# Designing a nanobody against an oxidoreductase C-terminal domain-containing protein

The target is an oxidoreductase C-terminal domain-containing protein from Actinomycetes.

Target sequence: MPYVWSDQFGLKIQVAGRTDLADEVVPLHGDGLDGGPVRGTVVGYFAGGELVAVAAFGAARYLPRYRSLVAAGAGPAAVSAVAGELRSAATR

Starting nanobody, numbered sequentially along the chain: QVQLQESGGGLVQAGGSLRLSCAASGNTSGIAIMGWYRQAPGKEREFVAGIFSRVTWYADSVKGRFTISRDNAKNTVYLQMNSLKPEDTAVYYCAAGEYYSTDDYWGQGTQVTVSS

This is the structural model for those sequences.
């Protein structure tokens, strides 16, 4: 269930799932969570070891794959493997 | 319906600091994103800072000087403005966006004036 925010906040933000459920938030792509550039950032939201949401900040191309992982309730290992695959694909 | 009320504006000397607040009231359960815009006389309204779920971002002109934060329990967003410059003079507007909506809510604005 992805959706698109207005550009009024200077950035297109898309979210799949419920970020408010999370007990852990991790960077999947980019450096925005750690104070770096926000464009290109993807953040994973975990609750009880399951991916419950993903937020993409100017990074819509990643959302379809992570949306499937949210729907599946994927664990950290599966999410990390997908993140690695997507990073490797981007460098080819 | 959501209502946004800004406060904390005022007159400050260059190099000084101000902290703006924006309190959201009404049906606030659906608010996901909040942020700040500003508009100087004769200029277009411009983005200043945004916050969504622990992620923050800033316009290049304020990066390193301004910090946005949010208190979800109070439905309030803050803008800490440090090292203020005369070019920061503007009316500052709070903005909020809801989940699953393209509608935005706007406050009435608070004046910030930075004297040299």
């Amino acid at each position: 269930m992805p959706y698109v925010w207005s550009d009024q906040f200077g950035l297109k933000i898309q979210v799949a799932g419920r970020t408010d459920l999370a007990d852990e938030v991790v960077p999947l792509h980019g450096d925005g969570l750690d104070g770096g550039p926000v464009r290109g950032t993807v953040v994973g939201y975990f609750a009880g070891g399951e991916l419950v949401a993903v937020a993409a900040f100017g990074a819509a191309r990643y959302l379809p794959r992570y949306r499937s992982l949210v729907a599946a309730g994927a664990g950290p290992a599966a999410v990390s493997a997908v993140a690695g695959e997507l990073r490797s694909a981007a460098t080819r | 319906q959501v209502q946004l009320q800004e406060s904390g504006g005022g007159l400050v000397q260059a190099g000084g600091s101000l902290r703006l607040s924006c309190a959201a009231s009404g049906n606030t359960s659906g608010i996901a994103i909040m942020g700040w815009y500003r508009q100087a006389p004769g200029k277009e309204r411009e983005f200043v800072a945004g916050i969504f779920s622990r992620v923050t971002w800033y316009a290049d002109s304020v990066k390193g000087r301004f910090t946005i934060s949010r208190d979800n329990a109070k439905n309030t967003v803050y803008l800490q403005m440090n090292s203020l410059k005369p070019e920061d003079t503007a009316v500052y507007y709070c903005a909020a966006g809801e989940y699953y909506s393209t509608d935005d809510y706007w406050g009435q604005g608070t004046q910030v004036t930075v004297s040299s």

Every structure and binding effect described here is computed rather than measured.

## Mutant 1

What happens if the starting nanobody, our first parent, receives I to F at position 33 and G to Y at position 97?

Prediction: The mutant ranks worse. In the parent, I33 in CDR1 rests against target F9, which G97 in CDR3 only grazes. Two added rings might crowd this spot, but the mutant cannot be placed reliably, so that remains a guess.

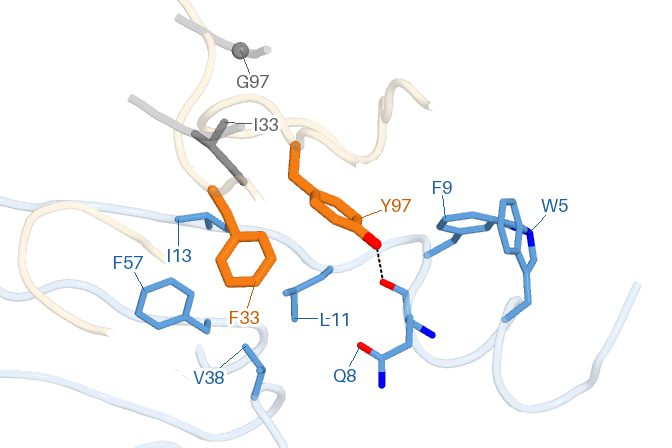
The edits at 33 and 97 near target Q8 and F9, with old side chains gray, new ones orange and target residues blue. Only one of the repeated predictions is pictured each time, with dashes for its possible hydrogen bonds; some don't hold up in repeat predictions, and the text doesn't count them.

## Mutant 2

What about F to Y at position 52, in CDR2, with G to D at position 97?

Prediction: The pair is predicted to be neutral. Y52 keeps the old ring's contacts with target V15, T19 and F57, reaches A55 and hydrogen-bonds to T19. D97 meets target W5. Binder S53 loses its backbone hydrogen bond to target Y45, so gains and losses may cancel.

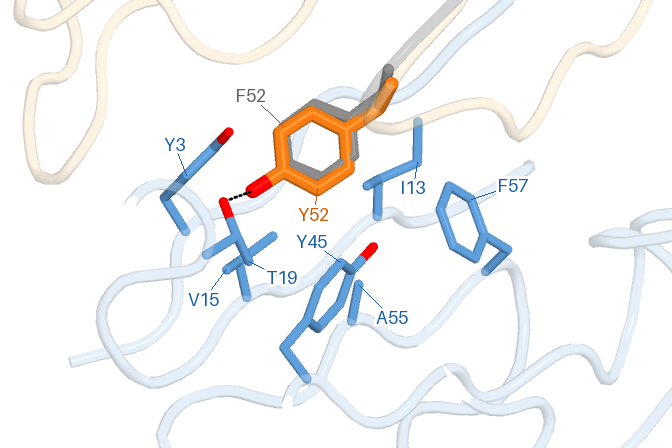
F to Y at position 52, with target V15, T19, A55 and F57.

## Mutant 3

How do G to D at position 30, A to L at position 32 and F to L at position 52 fare together?

Prediction: The modelled interface improves. Neither CDR1 position had a steady partner; now D30 forms a salt bridge with target R18, and L32 covers target V15. The smaller L52 gives up V15 and T19 but keeps F57. The backbone of binder S29 also bonds to R18. Charge pairing and hydrophobic burial plausibly help, though no edit is isolated. This mutant becomes the parent.

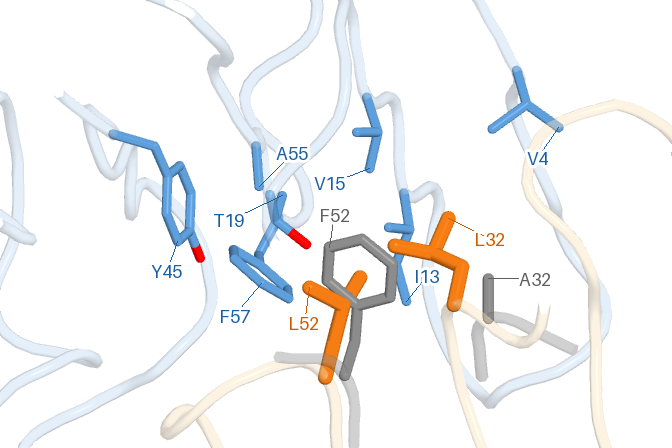
The leucine edits at 32 and 52, with target V15, T19 and F57.

## Mutant 4

Do R to L at position 54 and Y to V at position 100 make a difference?

Prediction: The ranking holds about level. L54 lies against target L33, as the arginine did. V100 gives up the tyrosine's contact with target P2 and its hydrogen bond to R18, merely brushing V4. Those contacts may contribute little.

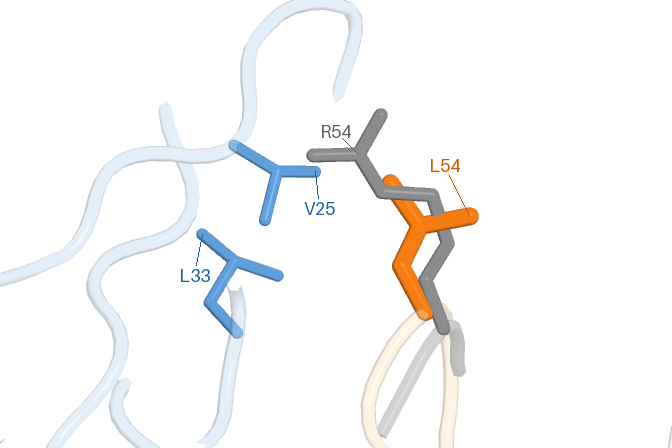
R to L at position 54, with target V25 and L33.

## Mutant 5

Within CDR3, what follows from G to N at position 97 and Y to D at position 99?

Prediction: The calculation disfavors the pair. N97 gains a hydrogen bond to target W5. However, Y99 lay along target R18 and D20 and hydrogen-bonded to T19 and D20, whereas D99 puts a negative charge near D20. Repulsion may add to the lost contacts, and binder D30 also loses its salt bridge.

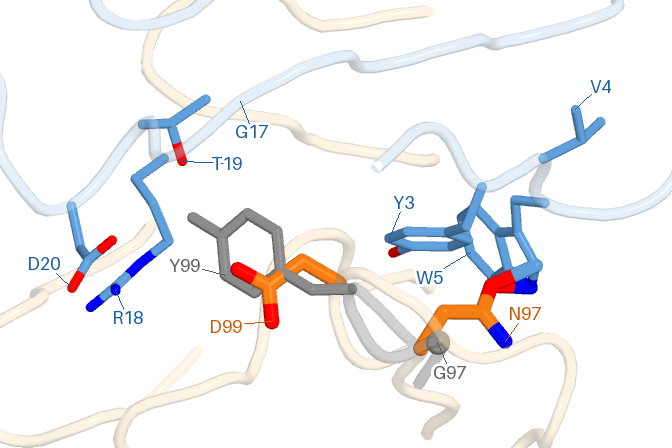
The edits at 97 and 99, with target W5, R18, T19 and D20.

## Mutant 6

Further along CDR3, how do T to P at position 102 and D to T at position 104 fare?

Prediction: Predicted binding is stronger. The contacts do not explain why: P102 only skims target V4 and W5, and T104 touches Q8 and F9 more lightly than the aspartate did. Proline may stiffen the loop, or losing a charge near F9 may help. Both edits join the parent.

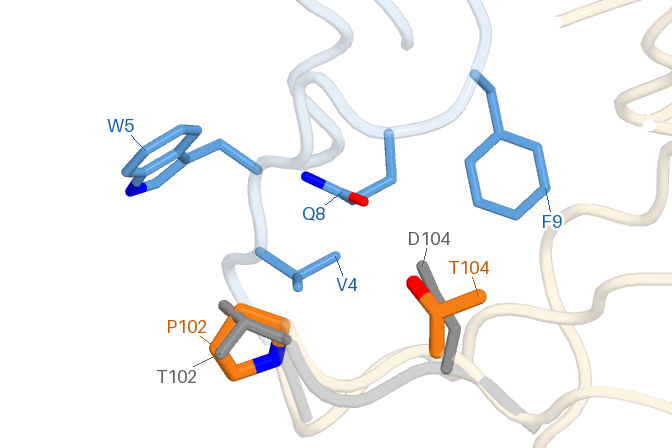
The edits at 102 and 104, with target V4, W5, Q8 and F9.

## Mutant 7

Suppose CDR1 receives S to R at position 29 and D to P at position 30?

Prediction: The modelled interface deteriorates. R29 hardly reaches target D20 and lacks the serine's backbone hydrogen bond to R18, while P30 cannot form the salt bridge. Trading an acid for a base near target R18 probably suits that site poorly.

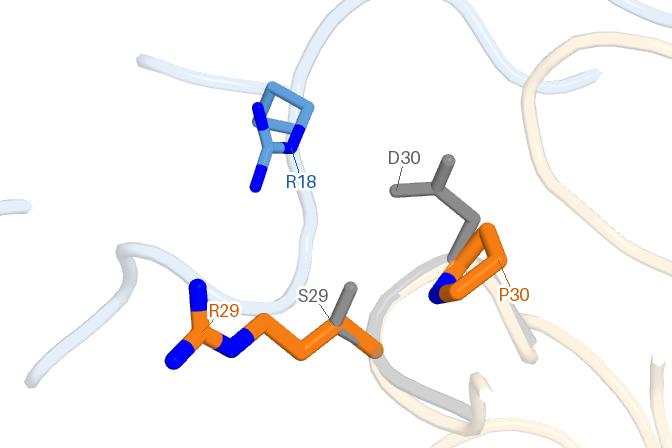
The edits at 29 and 30, with target R18.

## Mutant 8

What comes of S to Q at position 29 with S to L at position 53?

Prediction: This mutant ranks worse. Q29 preserves the backbone bond to target R18. L53 keeps the serine's contact with target Y45, adds a backbone bond to it and reaches T19, but binder R54 and V55 leave target L33. The larger residue may shift CDR2, though the contacts give no clear cause.

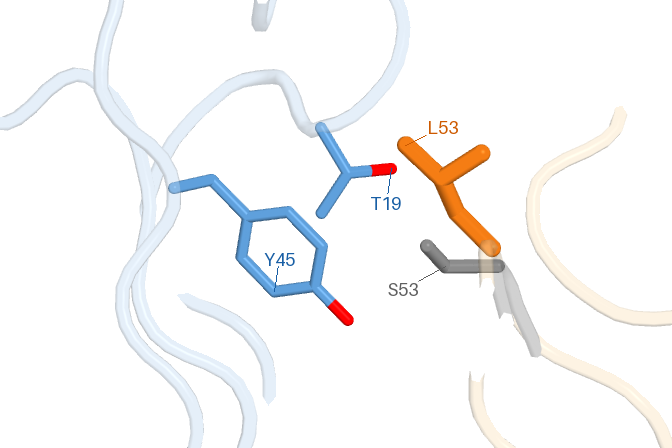
S to L at position 53, with target T19 and Y45.

## Mutant 9

What if we combine S to Y at position 29 with Y to S at position 99?

Prediction: Predicted binding is far weaker. Y29 hydrogen-bonds to target R18 in place of the serine's backbone bond, but binder D30 loses its salt bridge. S99 retains none of the tyrosine's contacts with target R18, T19 and D20, probably because it is too short.

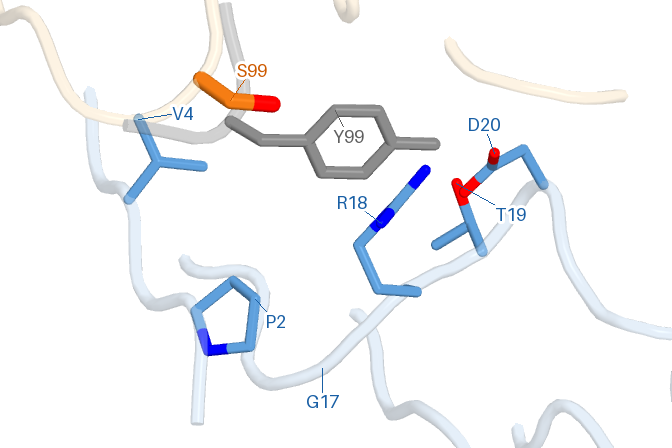
Y to S at position 99, with target V4, R18, T19 and D20.

## Mutant 10

How does the parent respond to Y to H at position 99 and T to D at position 104?

Prediction: The pair is predicted to be deleterious. H99 preserves much of the tyrosine's role but misses the hydrogen bond to the backbone of target D20. D104 restores the starting charge and only grazes target Q8, where threonine also grazed F9. Either edit could be responsible.

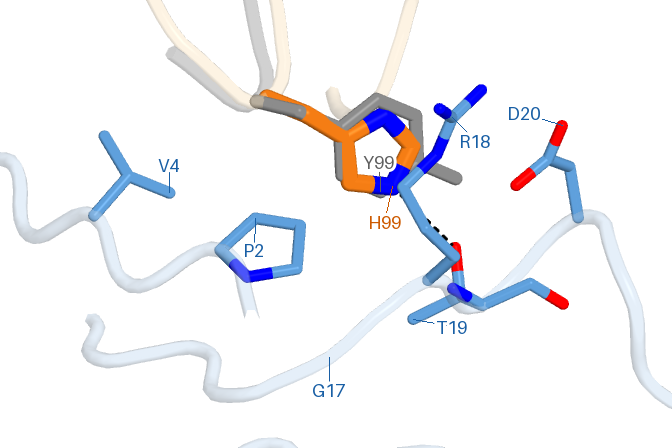
Y to H at position 99, with target R18, T19 and D20.

## Mutant 11

What is the effect of G to A at position 35, in CDR1, and G to M at position 97?

Prediction: The calculation favors this mutant. Both glycines had only slight contact with target F9. A35 now sits against that ring, and M97 spans target V4, S6 and F9. Binder P102 settles against V4, although A95 loses F9. Together, a methyl group and a flexible nonpolar chain appear to fill spare room. The parent takes both edits.

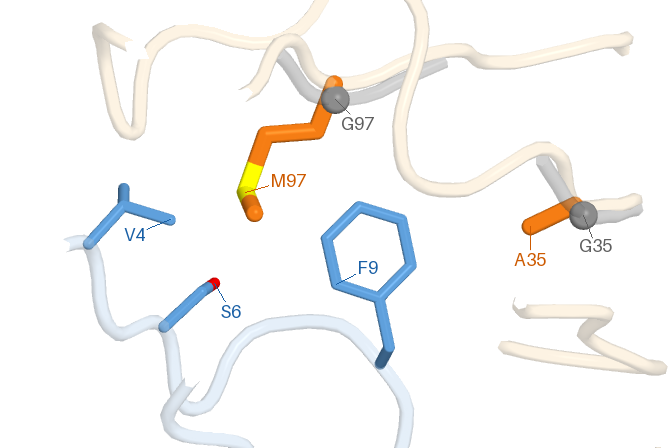
The edits at 35 and 97, with target V4, S6 and F9.

## Mutant 12

Does it matter if we make S to N at position 53 and S to N at position 101?

Prediction: The rank is essentially unchanged. N53 stays against target Y45, now bonding to it through the backbone, and also bonds to the backbone of T19. N101 loses the serine's faint contact with target V4. One polar arrangement seems to replace another of similar value.

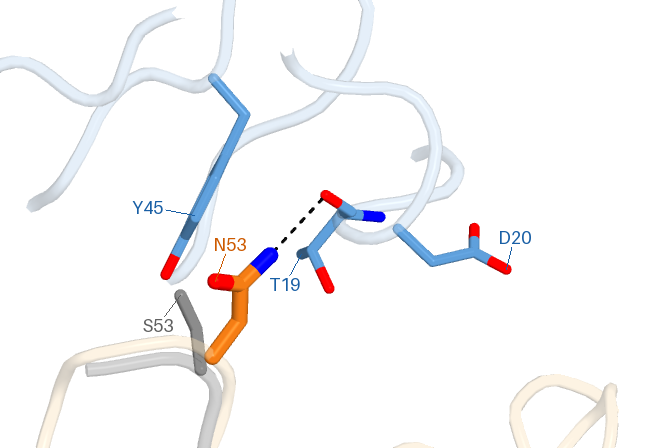
S to N at position 53, with target T19, D20 and Y45.

## Mutant 13

And if L to R at position 32 accompanies S to N at position 53?

Prediction: The modelled interface deteriorates sharply. R32 abandons target V15 and scarcely meets W5 and T19, while N53 touches Y45 without a hydrogen bond. Since N53 was tolerated in mutant 12, suspicion falls on the arginine, whose charge is a poor match for nonpolar V15.

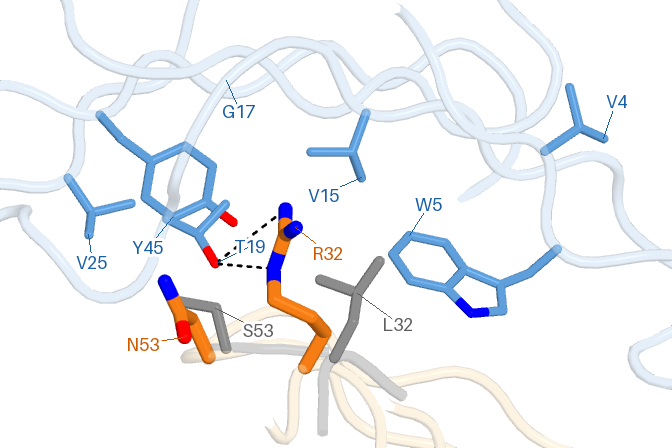
The edits at 32 and 53, with target W5, V15, T19 and Y45.

## Mutant 14

What results from S to V at position 53, R to Y at position 54 and P to F at position 102?

Prediction: The mutant ranks far worse. V53 still touches target Y45 but lacks the serine's hydrogen bond, and Y54 moves from target L33 to V25. F102 contacts target W5 as well as V4, while binder M97 loses V4. The ring may displace the methionine, but the edits cannot be separated.

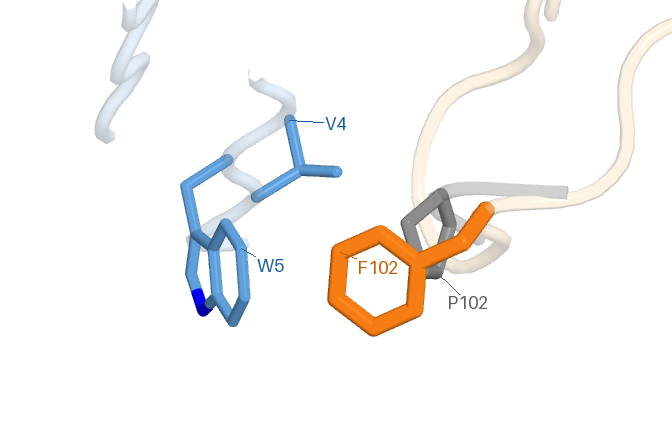
P to F at position 102, with target V4 and W5.

## Mutant 15

Where do L to A at position 32 and M to S at position 97 leave us?

Prediction: They are strongly disfavored by the calculation. A32 no longer reaches target V15, and S97 keeps F9 but loses V4 and S6. Binder P102 also parts from V4. Shortening both side chains presumably leaves hydrophobic surface uncovered.

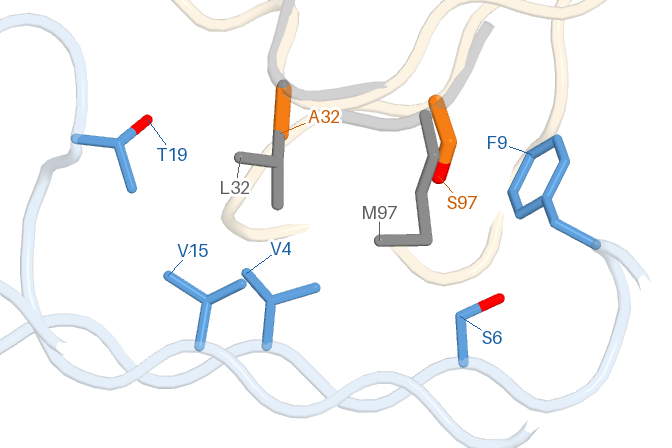
The edits at 32 and 97, with target V4, S6, F9 and V15.

## Mutant 16

How do L to I at position 52 and Y to N at position 99 compare with the parent?

Prediction: Much weaker binding is predicted. I52 keeps target F57 and adds I13. N99 makes only glancing contacts where tyrosine hydrogen-bonded to target T19 and D20, and binder S29 and D30 release target R18. As with D99 and S99, losing the ring coincides with losing the salt bridge, suggesting that it supports this arrangement.

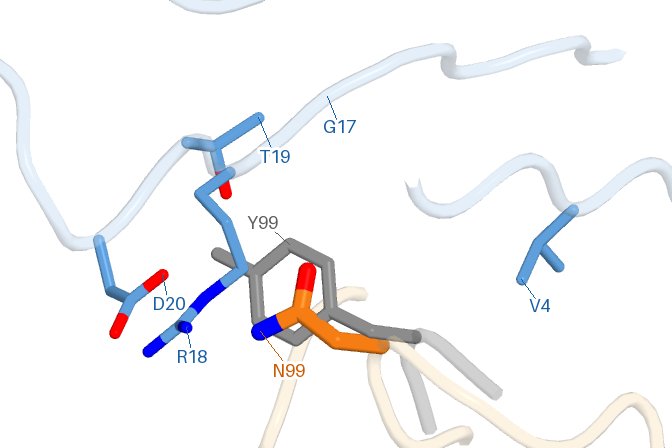
Y to N at position 99, with target R18, T19 and D20.

## Mutant 17

What happens with R to G at position 54 and Y to G at position 100?

Prediction: The edits are predicted to be neutral. G54 keeps only a trace of the contact with target L33. G100 loses the bond to target R18 and just skims P2, Y3 and V4. New hydrogen bonds from binder S53 to target T19 and Y45 may compensate, but with mutant 4 this suggests that both side chains are dispensable.

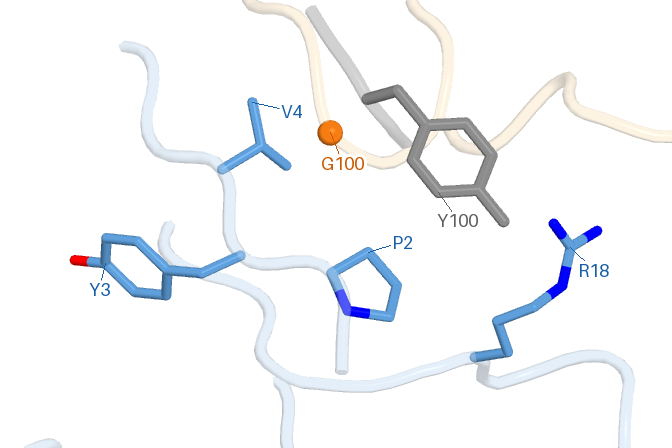
Y to G at position 100, with target P2, Y3, V4 and R18.

## What the target wants

The best design is mutant 11, which ranks far better than the start and has a confidently predicted interface. It carries D30, L32, A35, L52, M97, P102 and T104.

Final sequence: QVQLQESGGGLVQAGGSLRLSCAASGNTSDILIMAWYRQAPGKEREFVAGILSRVTWYADSVKGRFTISRDNAKNTVYLQMNSLKPEDTAVYYCAAMEYYSPDTYWGQGTQVTVSS

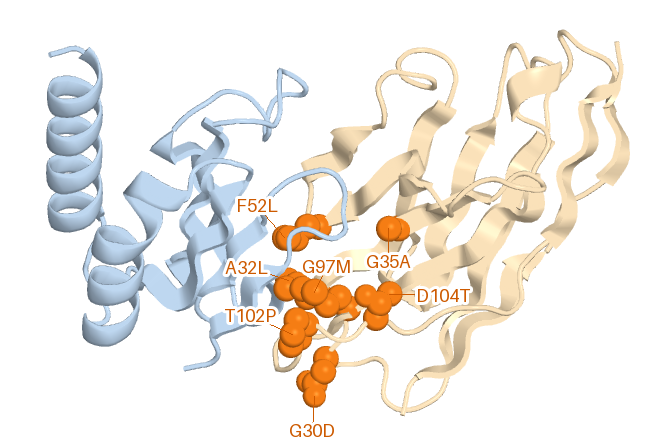
The final complex, with the target pale blue, the binder pale orange and side chains that differ from the start as orange spheres.

The predictions favor a snug nonpolar enclosure for target F9, built from binder I33, A35, Y37, F47 and M97, with the methionine extending to target V4. They favor leucine at 32 over target V15. Binder L52, V55 and W57 cover target F57, and W57 also bonds to the backbone of F9.

At the polar patch of target R18, T19 and D20, the predictions favor an acid at binder position 30 and tyrosine at 99; every mutant replacing that tyrosine ranks worse. Serine or asparagine suits position 53 beside target Y45. P102 and T104 are favored as a pair, while positions 54 and 100 appear permissive.

Because the edits come in combinations, individual effects remain inferences. With that caution, the predictions argue against a charge at 32, an acid at 99, nonpolar replacements at 53, large rings at both 33 and 97, and shortening 32 and 97 together.